# Designing a minibinder against a Vitreoscilla GAF domain-containing protein

The target is a GAF domain-containing protein from Vitreoscilla.

Target sequence: MSQNLIKDYLRTQGIKLPIEMVQVAYLTLGTVYNVAEVKDLPANLWQDTTHDFDAVSVLEQSGIHNDFLRSVYAVLDSTFQRYPAKVALYVVQPEVEGLVLNRFWHNGMNMPQSLNAAEHGQCLLHRVAQTGWGQLIDDAQRWVNISEMSAEESHLGLSQMLWPLTTPSGAVLGVLYVTSPEVAAFDENAQAWWLGAALTVADALYNVFPPVGADLED

Starting minibinder sequence: ELYLNGMPTVTEDDDGRLIVRVTVDQHIYEGEAEQESDDTIRVIDEARLIDTDEDRVLDDVTADYNFERQRARSIRFRDEDGDVHEFRRPGFDR

Predicted structure:
Amino acid sequence: MSQNLIKDYLRTQGIKLPIEMVQVAYLTLGTVYNVAEVKDLPANLWQDTTHDFDAVSVLEQSGIHNDFLRSVYAVLDSTFQRYPAKVALYVVQPEVEGLVLNRFWHNGMNMPQSLNAAEHGQCLLHRVAQTGWGQLIDDAQRWVNISEMSAEESHLGLSQMLWPLTTPSGAVLGVLYVTSPEVAAFDENAQAWWLGAALTVADALYNVFPPVGADLED
Amino acid sequence: ELYLNGMPTVTEDDDGRLIVRVTVDQHIYEGEAEQESDDTIRVIDEARLIDTDEDRVLDDVTADYNFERQRARSIRFRDEDGDVHEFRRPGFDR
Repeated sequence: MSQNLIKDYLRTQGIKLPIEMVQVAYLTLGTVYNVAEVKDLPANLWQDTTHDFDAVSVLEQSGIHNDFLRSVYAVLDSTFQRYPAKVALYVVQPEVEGLVLNRFWHNGMNMPQSLNAAEHGQCLLHRVAQTGWGQLIDDAQRWVNISEMSAEESHLGLSQMLWPLTTPSGAVLGVLYVTSPEVAAFDENAQAWWLGAALTVADALYNVFPPVGADLED
Repeated sequence: ELYLNGMPTVTEDDDGRLIVRVTVDQHIYEGEAEQESDDTIRVIDEARLIDTDEDRVLDDVTADYNFERQRARSIRFRDEDGDVHEFRRPGFDR
């Protein structure tokens, strides 16, 4: 991803970060992605008792090769080890009408395995997927006070980041959701590294999901 | 330098008035708006800070807004120092 795309993302997502800081994170995590040994990834990256959903089976039903998941999970785990948080990766289900998202990976985030417009269209994560605009929230209680977030959503954390995983053309392939229990918990480094992870995962999804976002946008 | 925290939203109140919310530097502003054209909405007067009791406003708030998809493509406003800011939806357009 070029520096111009990172700069454009930062300005439109409203993030006051030095572009160089995000670029360092993105390049470093890109290296983690490229050198990950998918066959040898530790089982604990896949073994979370709250995963009722089999991402591999969903991808296979759509004819999508799933080897990239091990690299994606290595990127998310590497970022988590550096900046611990509650994290969830939601991916738009390919070839399904109505914008359905499935939780492919999480660490400590108690949210539904699947999100659809009828039941979840008002929740913040689904709204980020609908719109392509992310959020950076340093005190979720203020959002609850004005009815922009439910109390249940604020219980996920007072600090929240939601990054849409977009193609170069703007189609949304997923959302990376990152929370912490404390107000203003994400300093510039945490923001830059989780954004770098989001950009890396977005690239990975784009390389594997070529028609999904286009079908939704056309 | 200002930053935008998420999509500007447009809702209807109980009286059928359009209400625009925009989040800037972690603060939420709200103003009554009207549809200026098929794809443009404008806050009638000013958007006022609503998440704290401070008296802050944004002036000349306009948005390029897709009513069918209920999402903004861009938003423009003038801050308290008189500076004009414009933000557009990241990664959009085919």

All structures and binding effects described here are computed predictions, not measurements.

## E1F

Which is predicted to bind more tightly, the E1F variant or the reference (the best design so far, here the starting one)?

Neither; they look equivalent, so the reference stays. The binder's N-terminal E1 hydrogen-bonds through its backbone to the target's K16, whereas F1 finds no lasting partner. That bond appears dispensable.

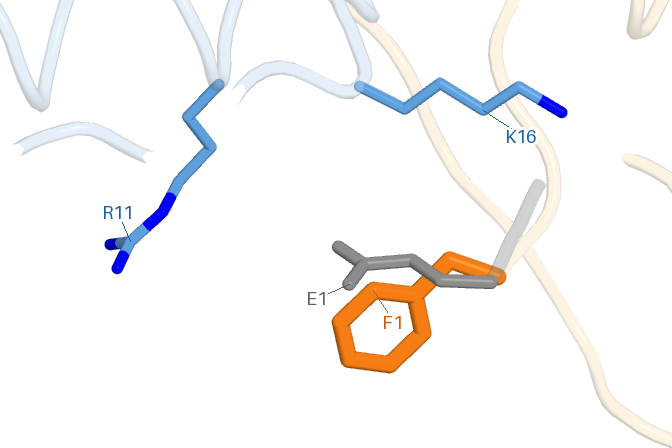
E1F beside target R11 and K16, with the old side chain gray, the new one orange and target residues blue. Dashes in these pictures mark polar contacts in a single prediction; the description keeps to bonds found in a majority of the models.

## L2I/G6N/R94H

Is L2I/G6N/R94H expected to improve, impair or maintain binding?

It is predicted to impair binding and is dropped. All three are binder loop positions: L2 has no stable contact, G6 grazes target W133, G134 and Q135, and R94 grazes target E217. The variant cannot be placed reliably on the target. Asparagine may crowd the space beside G6, but no single mutation can be blamed.

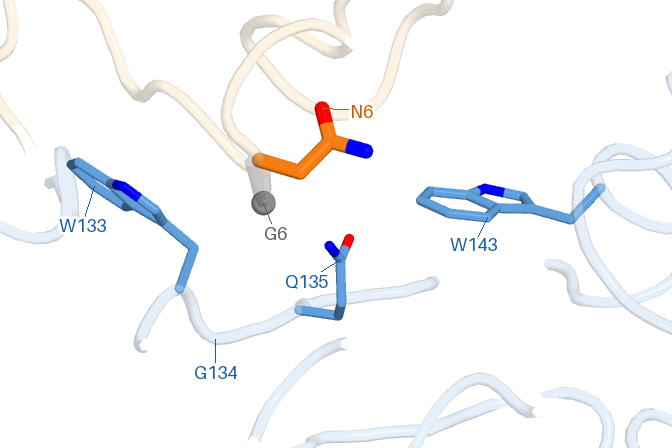
G6N with target W133, G134, Q135 and W143.

## D51E

Can you tell whether the D51E variant loses or gains predicted affinity relative to the reference?

It is predicted to lose affinity and is set aside. The binder's loop residue D51 forms a salt bridge with R142 on a target helix, while the variant has no dependable bound model. Glutamate keeps the charge but is one carbon longer, suggesting that this position needs aspartate's shorter reach.

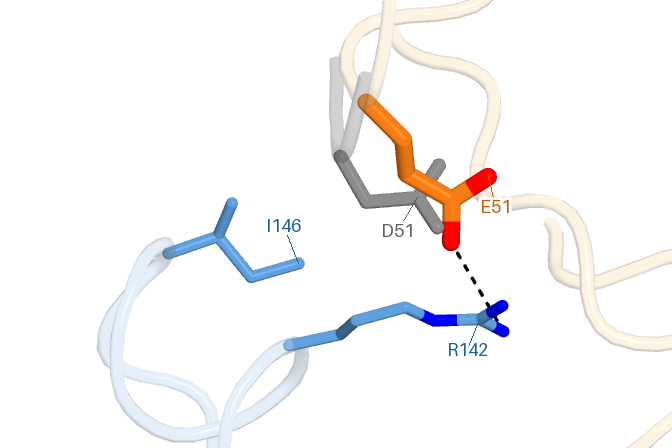
D51E with target R142 and I146.

## P8Y/R21E/R69E

Would you expect P8Y/R21E/R69E to gain or lose affinity for the target?

It is expected to lose affinity, so the reference stands. Binder P8 rests against target W133, and R69 brushes target E217. R21, on the binder's second strand, hydrogen-bonds to the target's I146 backbone and pairs with E148. The variant's placement is uncertain. Both charge reversals would put acid near acid, a plausible cause, though the bulky tyrosine may contribute.

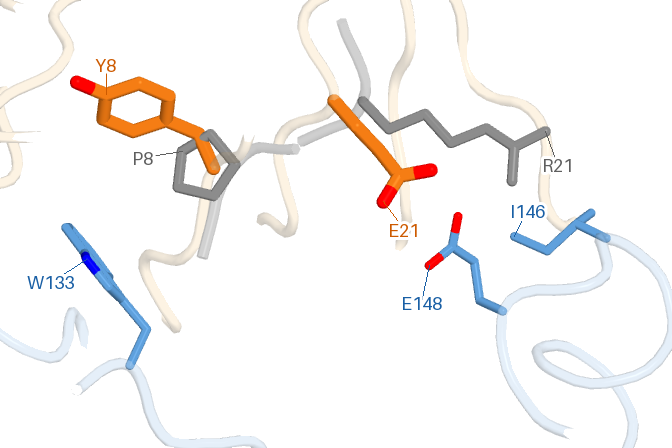
R21E and P8Y with target W133, I146 and E148.

## R71L

Is R71L predicted to make this binder stickier to the target?

No, it is modelled as about equally sticky and is not adopted. R71, on the binder's eighth strand, hydrogen-bonds to the target's Q130 backbone and lies against T131. Leucine gives up the bond but keeps the T131 contact, while binder Y3 and R89 gain contacts with target L136 and L216. Nonpolar packing may make up for the lost bond.

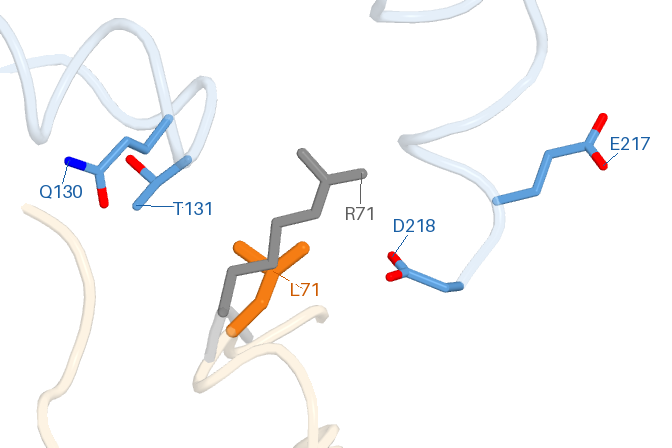
R71L with target Q130, T131, E217 and D218.

## R71K

Compare the R71K variant with the reference: which is expected to bind more tightly?

The reference is, in the prediction, and it stays. With lysine replacing the binder arginine that engages target Q130 and T131, no trustworthy complex emerges. Since leucine is tolerated, positive charge is evidently not the key. Lysine may offer neither arginine's hydrogen-bonding geometry nor leucine's compact nonpolar surface.

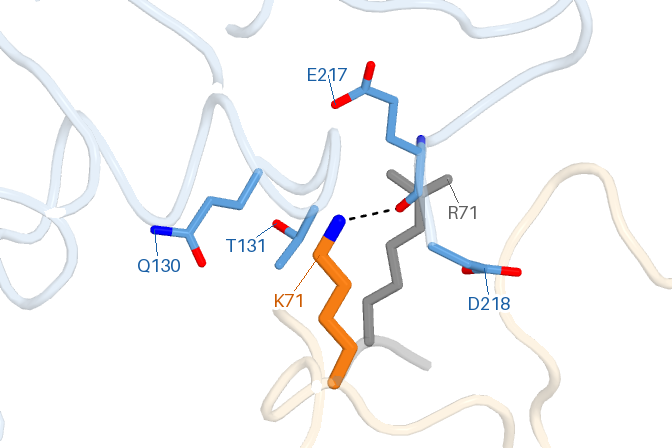
R71K with target Q130, T131, E217 and D218.

## P8S

Would you predict P8S to improve, impair or maintain binding?

It is predicted to improve binding and becomes the reference. Serine gives up the binder proline's contact with target W133 and makes no consistent one of its own. Binder L4 and M7 also leave W133, while L2 meets target K16 and the R69 backbone hydrogen-bonds to target Q130. Removing the rigid proline may let the N-terminal loop settle more favorably.

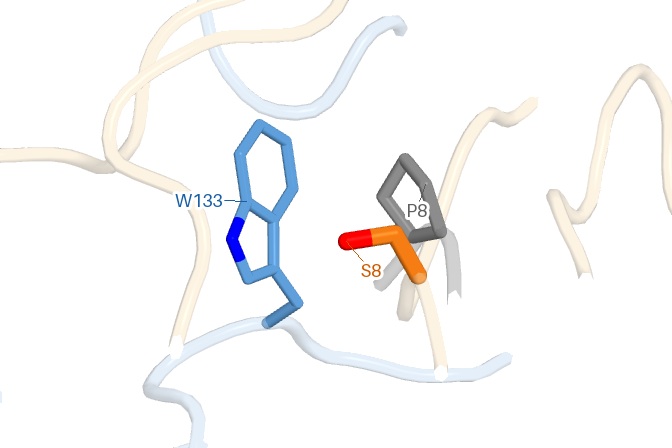
P8S with target W133.

## G6L/A72F/R73H

Relative to the reference, does G6L/A72F/R73H lose or gain modelled affinity?

It loses predicted affinity and is discarded. The binder's new L6 lies against target W133, but the eighth strand gives up more. F72 lacks A72's backbone hydrogen bond to W133, and H73 lacks R73's salt bridge and hydrogen bond to target D218. Binder N66 also releases D218. These polar losses probably outweigh the added packing, though the mutations are not tested separately.

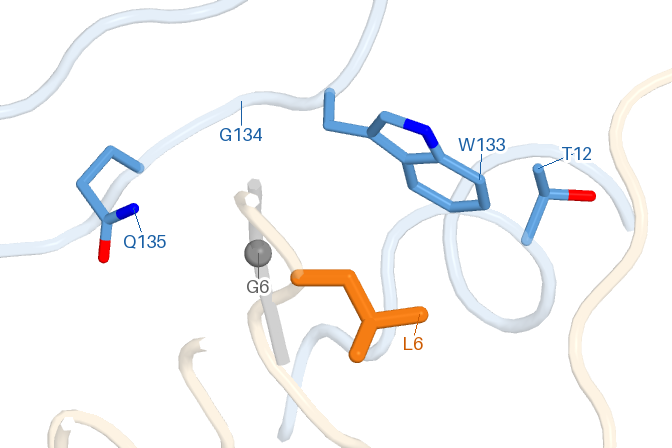
G6L with target T12, W133, G134 and Q135.

## A72V/R89Y/P90S

Is A72V/R89Y/P90S expected to gain or lose affinity compared with the reference?

It is computed to lose affinity, and the reference is kept. Binder V72 loses the backbone bond to target W133. In the binder's C-terminal loop, Y89 still contacts W133 but forfeits arginine's salt bridge with target D218 and its bonds to the T131 and G170 backbones. Position 90 stays peripheral, and the binder shifts on the target. The lost polar anchors may together explain the decline.

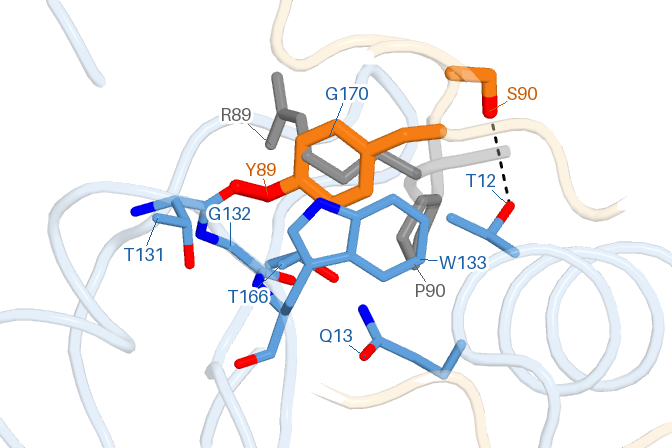
R89Y and P90S with target T12, Q13, T131, G132, W133, T166 and G170.

## I50E

Is the binder modelled as stickier with I50E?

No, it is predicted to be far less sticky, and isoleucine stays. The binder's loop residue I50 sits against I146 on a target helix, which glutamate hardly reaches. The binder's L2 and R69 also lose their contacts with target K16 and Q130. A charged group is probably a poor partner for this hydrophobic spot.

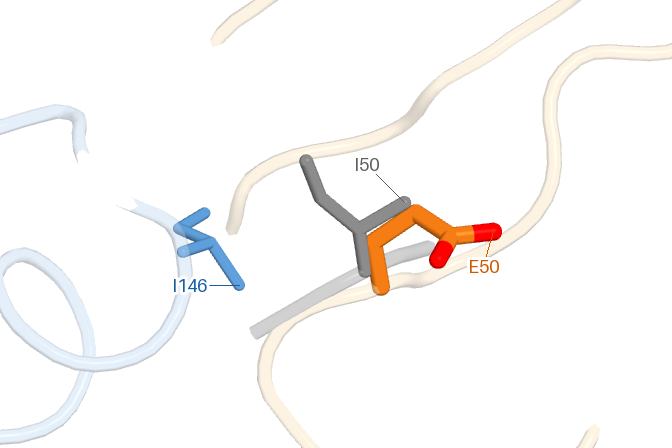
I50E with target I146.

## L2Y/L4S/F87Y

Which would you expect to hold the target more tightly, L2Y/L4S/F87Y or the reference?

The variant is predicted to, and all three mutations carry forward. Binder position 2 trades contact with target K16 for a hydrogen bond to D138. S4 gives up leucine's packing against target I15 and L136, along with a backbone bond to G14.

On the binder's ninth strand, Y87 keeps phenylalanine's contacts with target G14 and W133 and adds Q13. Binder R88 gains a backbone bond to Q13, and D25 a salt bridge with K16. The gains seem to outweigh the losses, but the credit belongs to the set.

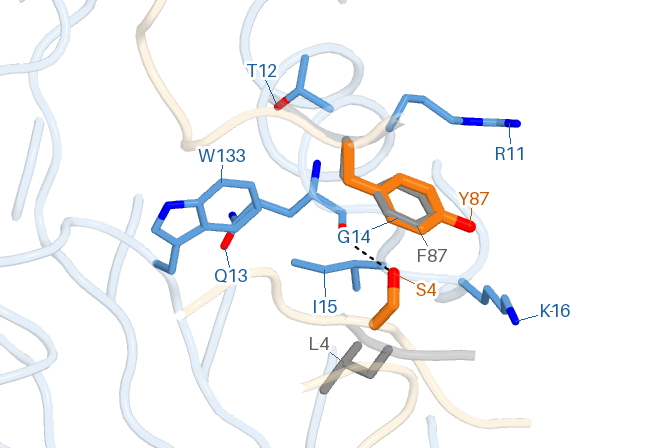
L4S and F87Y with target R11, T12, Q13, G14, I15, K16 and W133.

## I41L

Would you expect I41L to improve, impair or maintain binding?

It is computed to improve binding and joins the reference. Position 41, on the binder's fourth strand, has no persistent target contact with either side chain, and binder R88 actually loses backbone bonds to target T12 and Q13. The contacts do not explain the gain; leucine may suit the binder's own fold better.

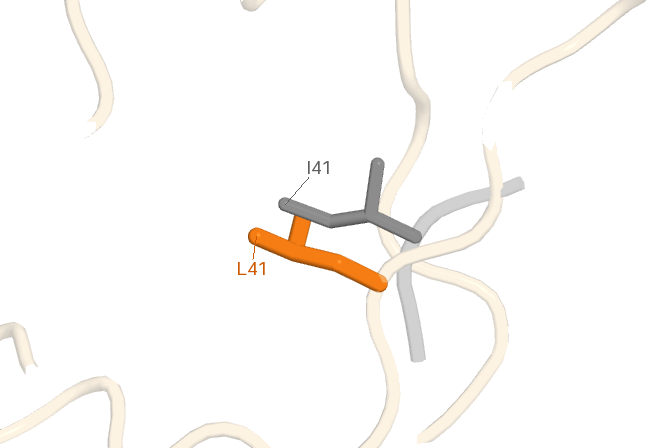
I41L, with no target residue near enough to draw.

## Y2V/I75V/G91A

Can you say whether Y2V/I75V/G91A loses or gains computed affinity?

It loses a great deal of predicted affinity and is dropped. In the current reference, binder Y2 only skims target K16, I75 skims W133, and G91 skims the T167–G170 loop. Both valines lose contact, and A91 merely grazes target S169. The binder also shifts, breaking D51's salt bridge with target R142 and the contacts of R69 and R71 with target Q130 and T131. That shift may matter more than the local changes.

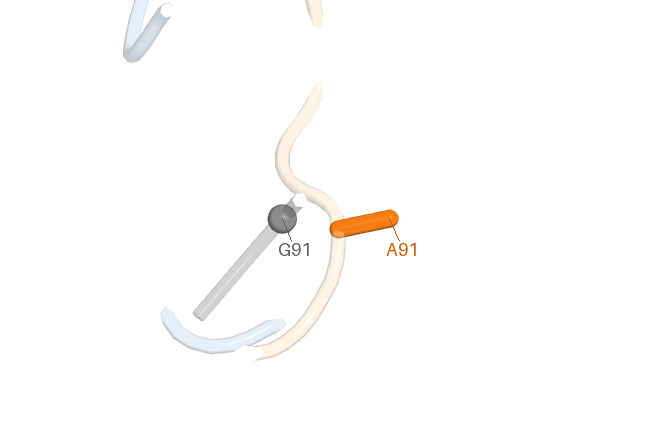
G91A in superimposed binder models, with no target residue near enough to draw.

## Y2E

Is Y2E expected to gain or lose affinity against the reference?

It is expected to lose affinity sharply, so tyrosine remains. In the binder's N-terminal loop, both side chains make only glancing contact with target K16, and glutamate forms no salt bridge there. The contacts leave so large a drop unexplained; tyrosine may help shape the loop.

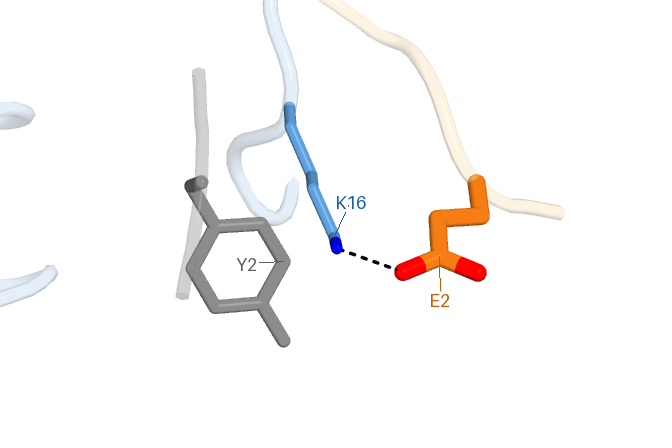
Y2E beside target K16, in superimposed binder models.

## I50F/A72D/R89P

Is I50F/A72D/R89P predicted to give a stickier binder?

No, it is modelled as much less sticky and is rejected. In the reference, binder I50 contacts target I146, A72 bonds through its backbone to W133, and R89 engages G132, W133, G170 and D218. No convincing complex forms for the variant. Proline cannot supply arginine's polar contacts, and the added charge at 72 or bulk at 50 could also hurt.

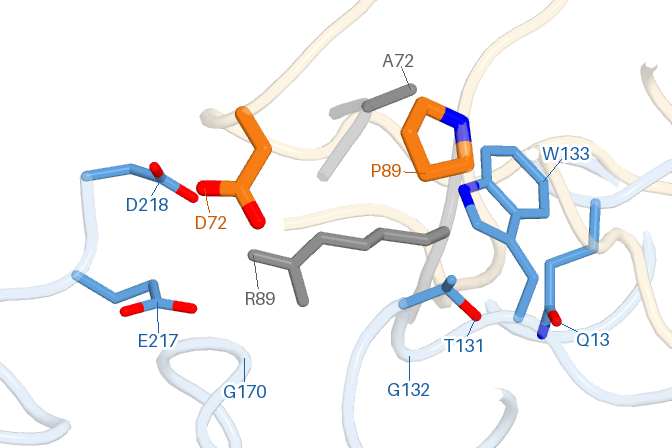
R89P and A72D in superimposed binder models, with target Q13, T131, G132, W133, G170, E217 and D218.

## R21I/T52E/R71E

Between R21I/T52E/R71E and the reference, which is modelled as the tighter binder?

The reference is, by a wide predicted margin, and it stays. Binder R21 pairs with target E148, T52 grazes R142, and R71 now pairs with E217 besides engaging Q130 and T131. The variant's position on the target is unresolved. Removing both salt bridges while placing an acid near E217 is a plausible combined cause.

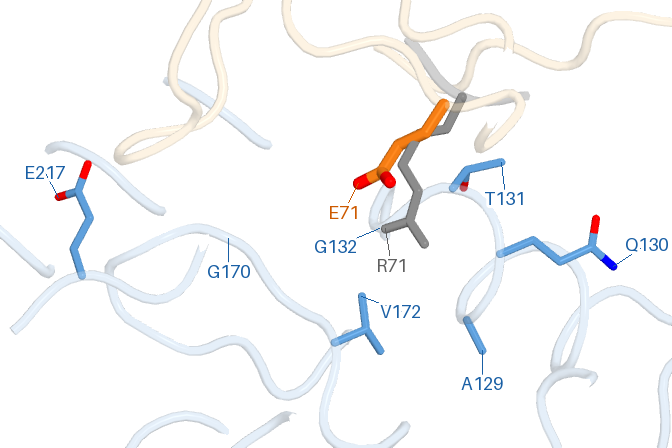
R71E with target A129, Q130, T131, G132, G170, V172 and E217.

## Q26G/N66D/Y87F

Is predicted binding improved, impaired or maintained by Q26G/N66D/Y87F?

It is expected to be severely impaired, and the reference is retained. Glycine removes the binder's Q26 side chain, which lies against target L136 and D138 and bonds to the D138 backbone. Binder D66 loses asparagine's hydrogen bond to target D218, perhaps through charge repulsion. F87 keeps target W133 but loses Q13 and G14. Each change thins a different part of the interface, so their shares are unknown.

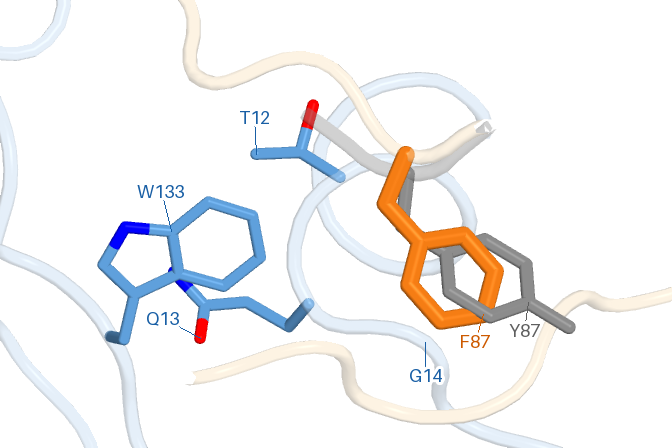
Y87F with target T12, Q13, G14 and W133.

## Y2D

Could you judge whether Y2D loses or gains modelled affinity relative to the reference?

It suffers a large predicted loss and is not kept. Aspartate lacks even tyrosine's faint contact with target K16, and binder Y87 and P90 lose touch with target Q13 and Y9. As with glutamate, the nearby lysine does not reward an acid. The effect may be indirect, through the shape of the binder's N-terminal loop.

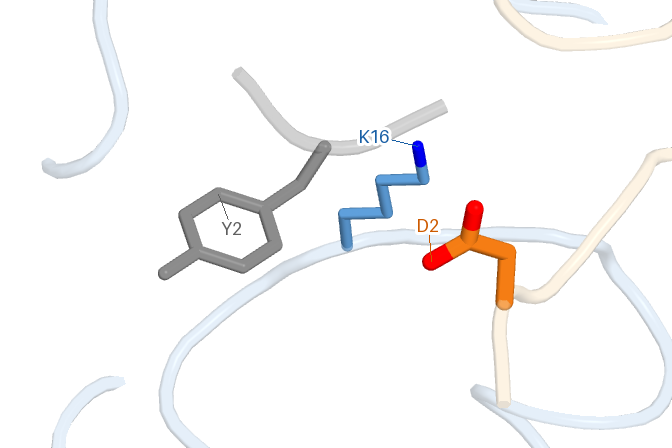
Y2D beside target K16, in superimposed binder models.

## The final design

The best design carries L2Y/L4S/P8S/I41L/F87Y. It is predicted to bind far better than the starting binder, with a confidently modelled interface.

Final sequence: EYYSNGMSTVTEDDDGRLIVRVTVDQHIYEGEAEQESDDTLRVIDEARLIDTDEDRVLDDVTADYNFERQRARSIRFRDEDGDVHEYRRPGFDR

In this model, binder S4 hydrogen-bonds to the target's L136 backbone and S8 to E148. Neither bond appears when those serines are first introduced, so both warrant caution.

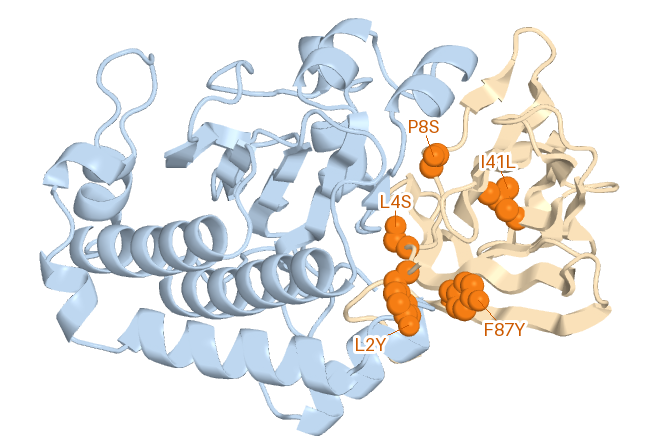
The final complex, with the target pale blue, the binder pale orange and side chains that differ from the start as orange spheres.

## What the predictions favor against this target

At the target helix bearing R142, W143 and I146, the predictions favor a hydrophobic isoleucine at binder position 50 and a short aspartate at 51; glutamate fares poorly at either. Nearby in the final model, binder I28 adds nonpolar contact, R21 pairs with target E148, and Q26 meets target L136 and D138.

Around target W133, they favor a small alanine at binder position 72, tyrosine at 87 and arginine at 89. The target's acidic E217 and D218 are met by binder R69, R71, R73 and R89, with neutral N66 alongside, and variants that put acids among these residues lose predicted affinity. Most of this evidence comes from combined mutations. Tested alone, position 71 accepts leucine but not lysine.

Target K16 pairs with binder D25, but an acid at binder position 2 is strongly disfavored compared with tyrosine. Serine at 8 and leucine at 41 each improve predicted binding with no steady contact of their own when introduced, so the predictions also reward residues that may simply help the binder take a suitable shape.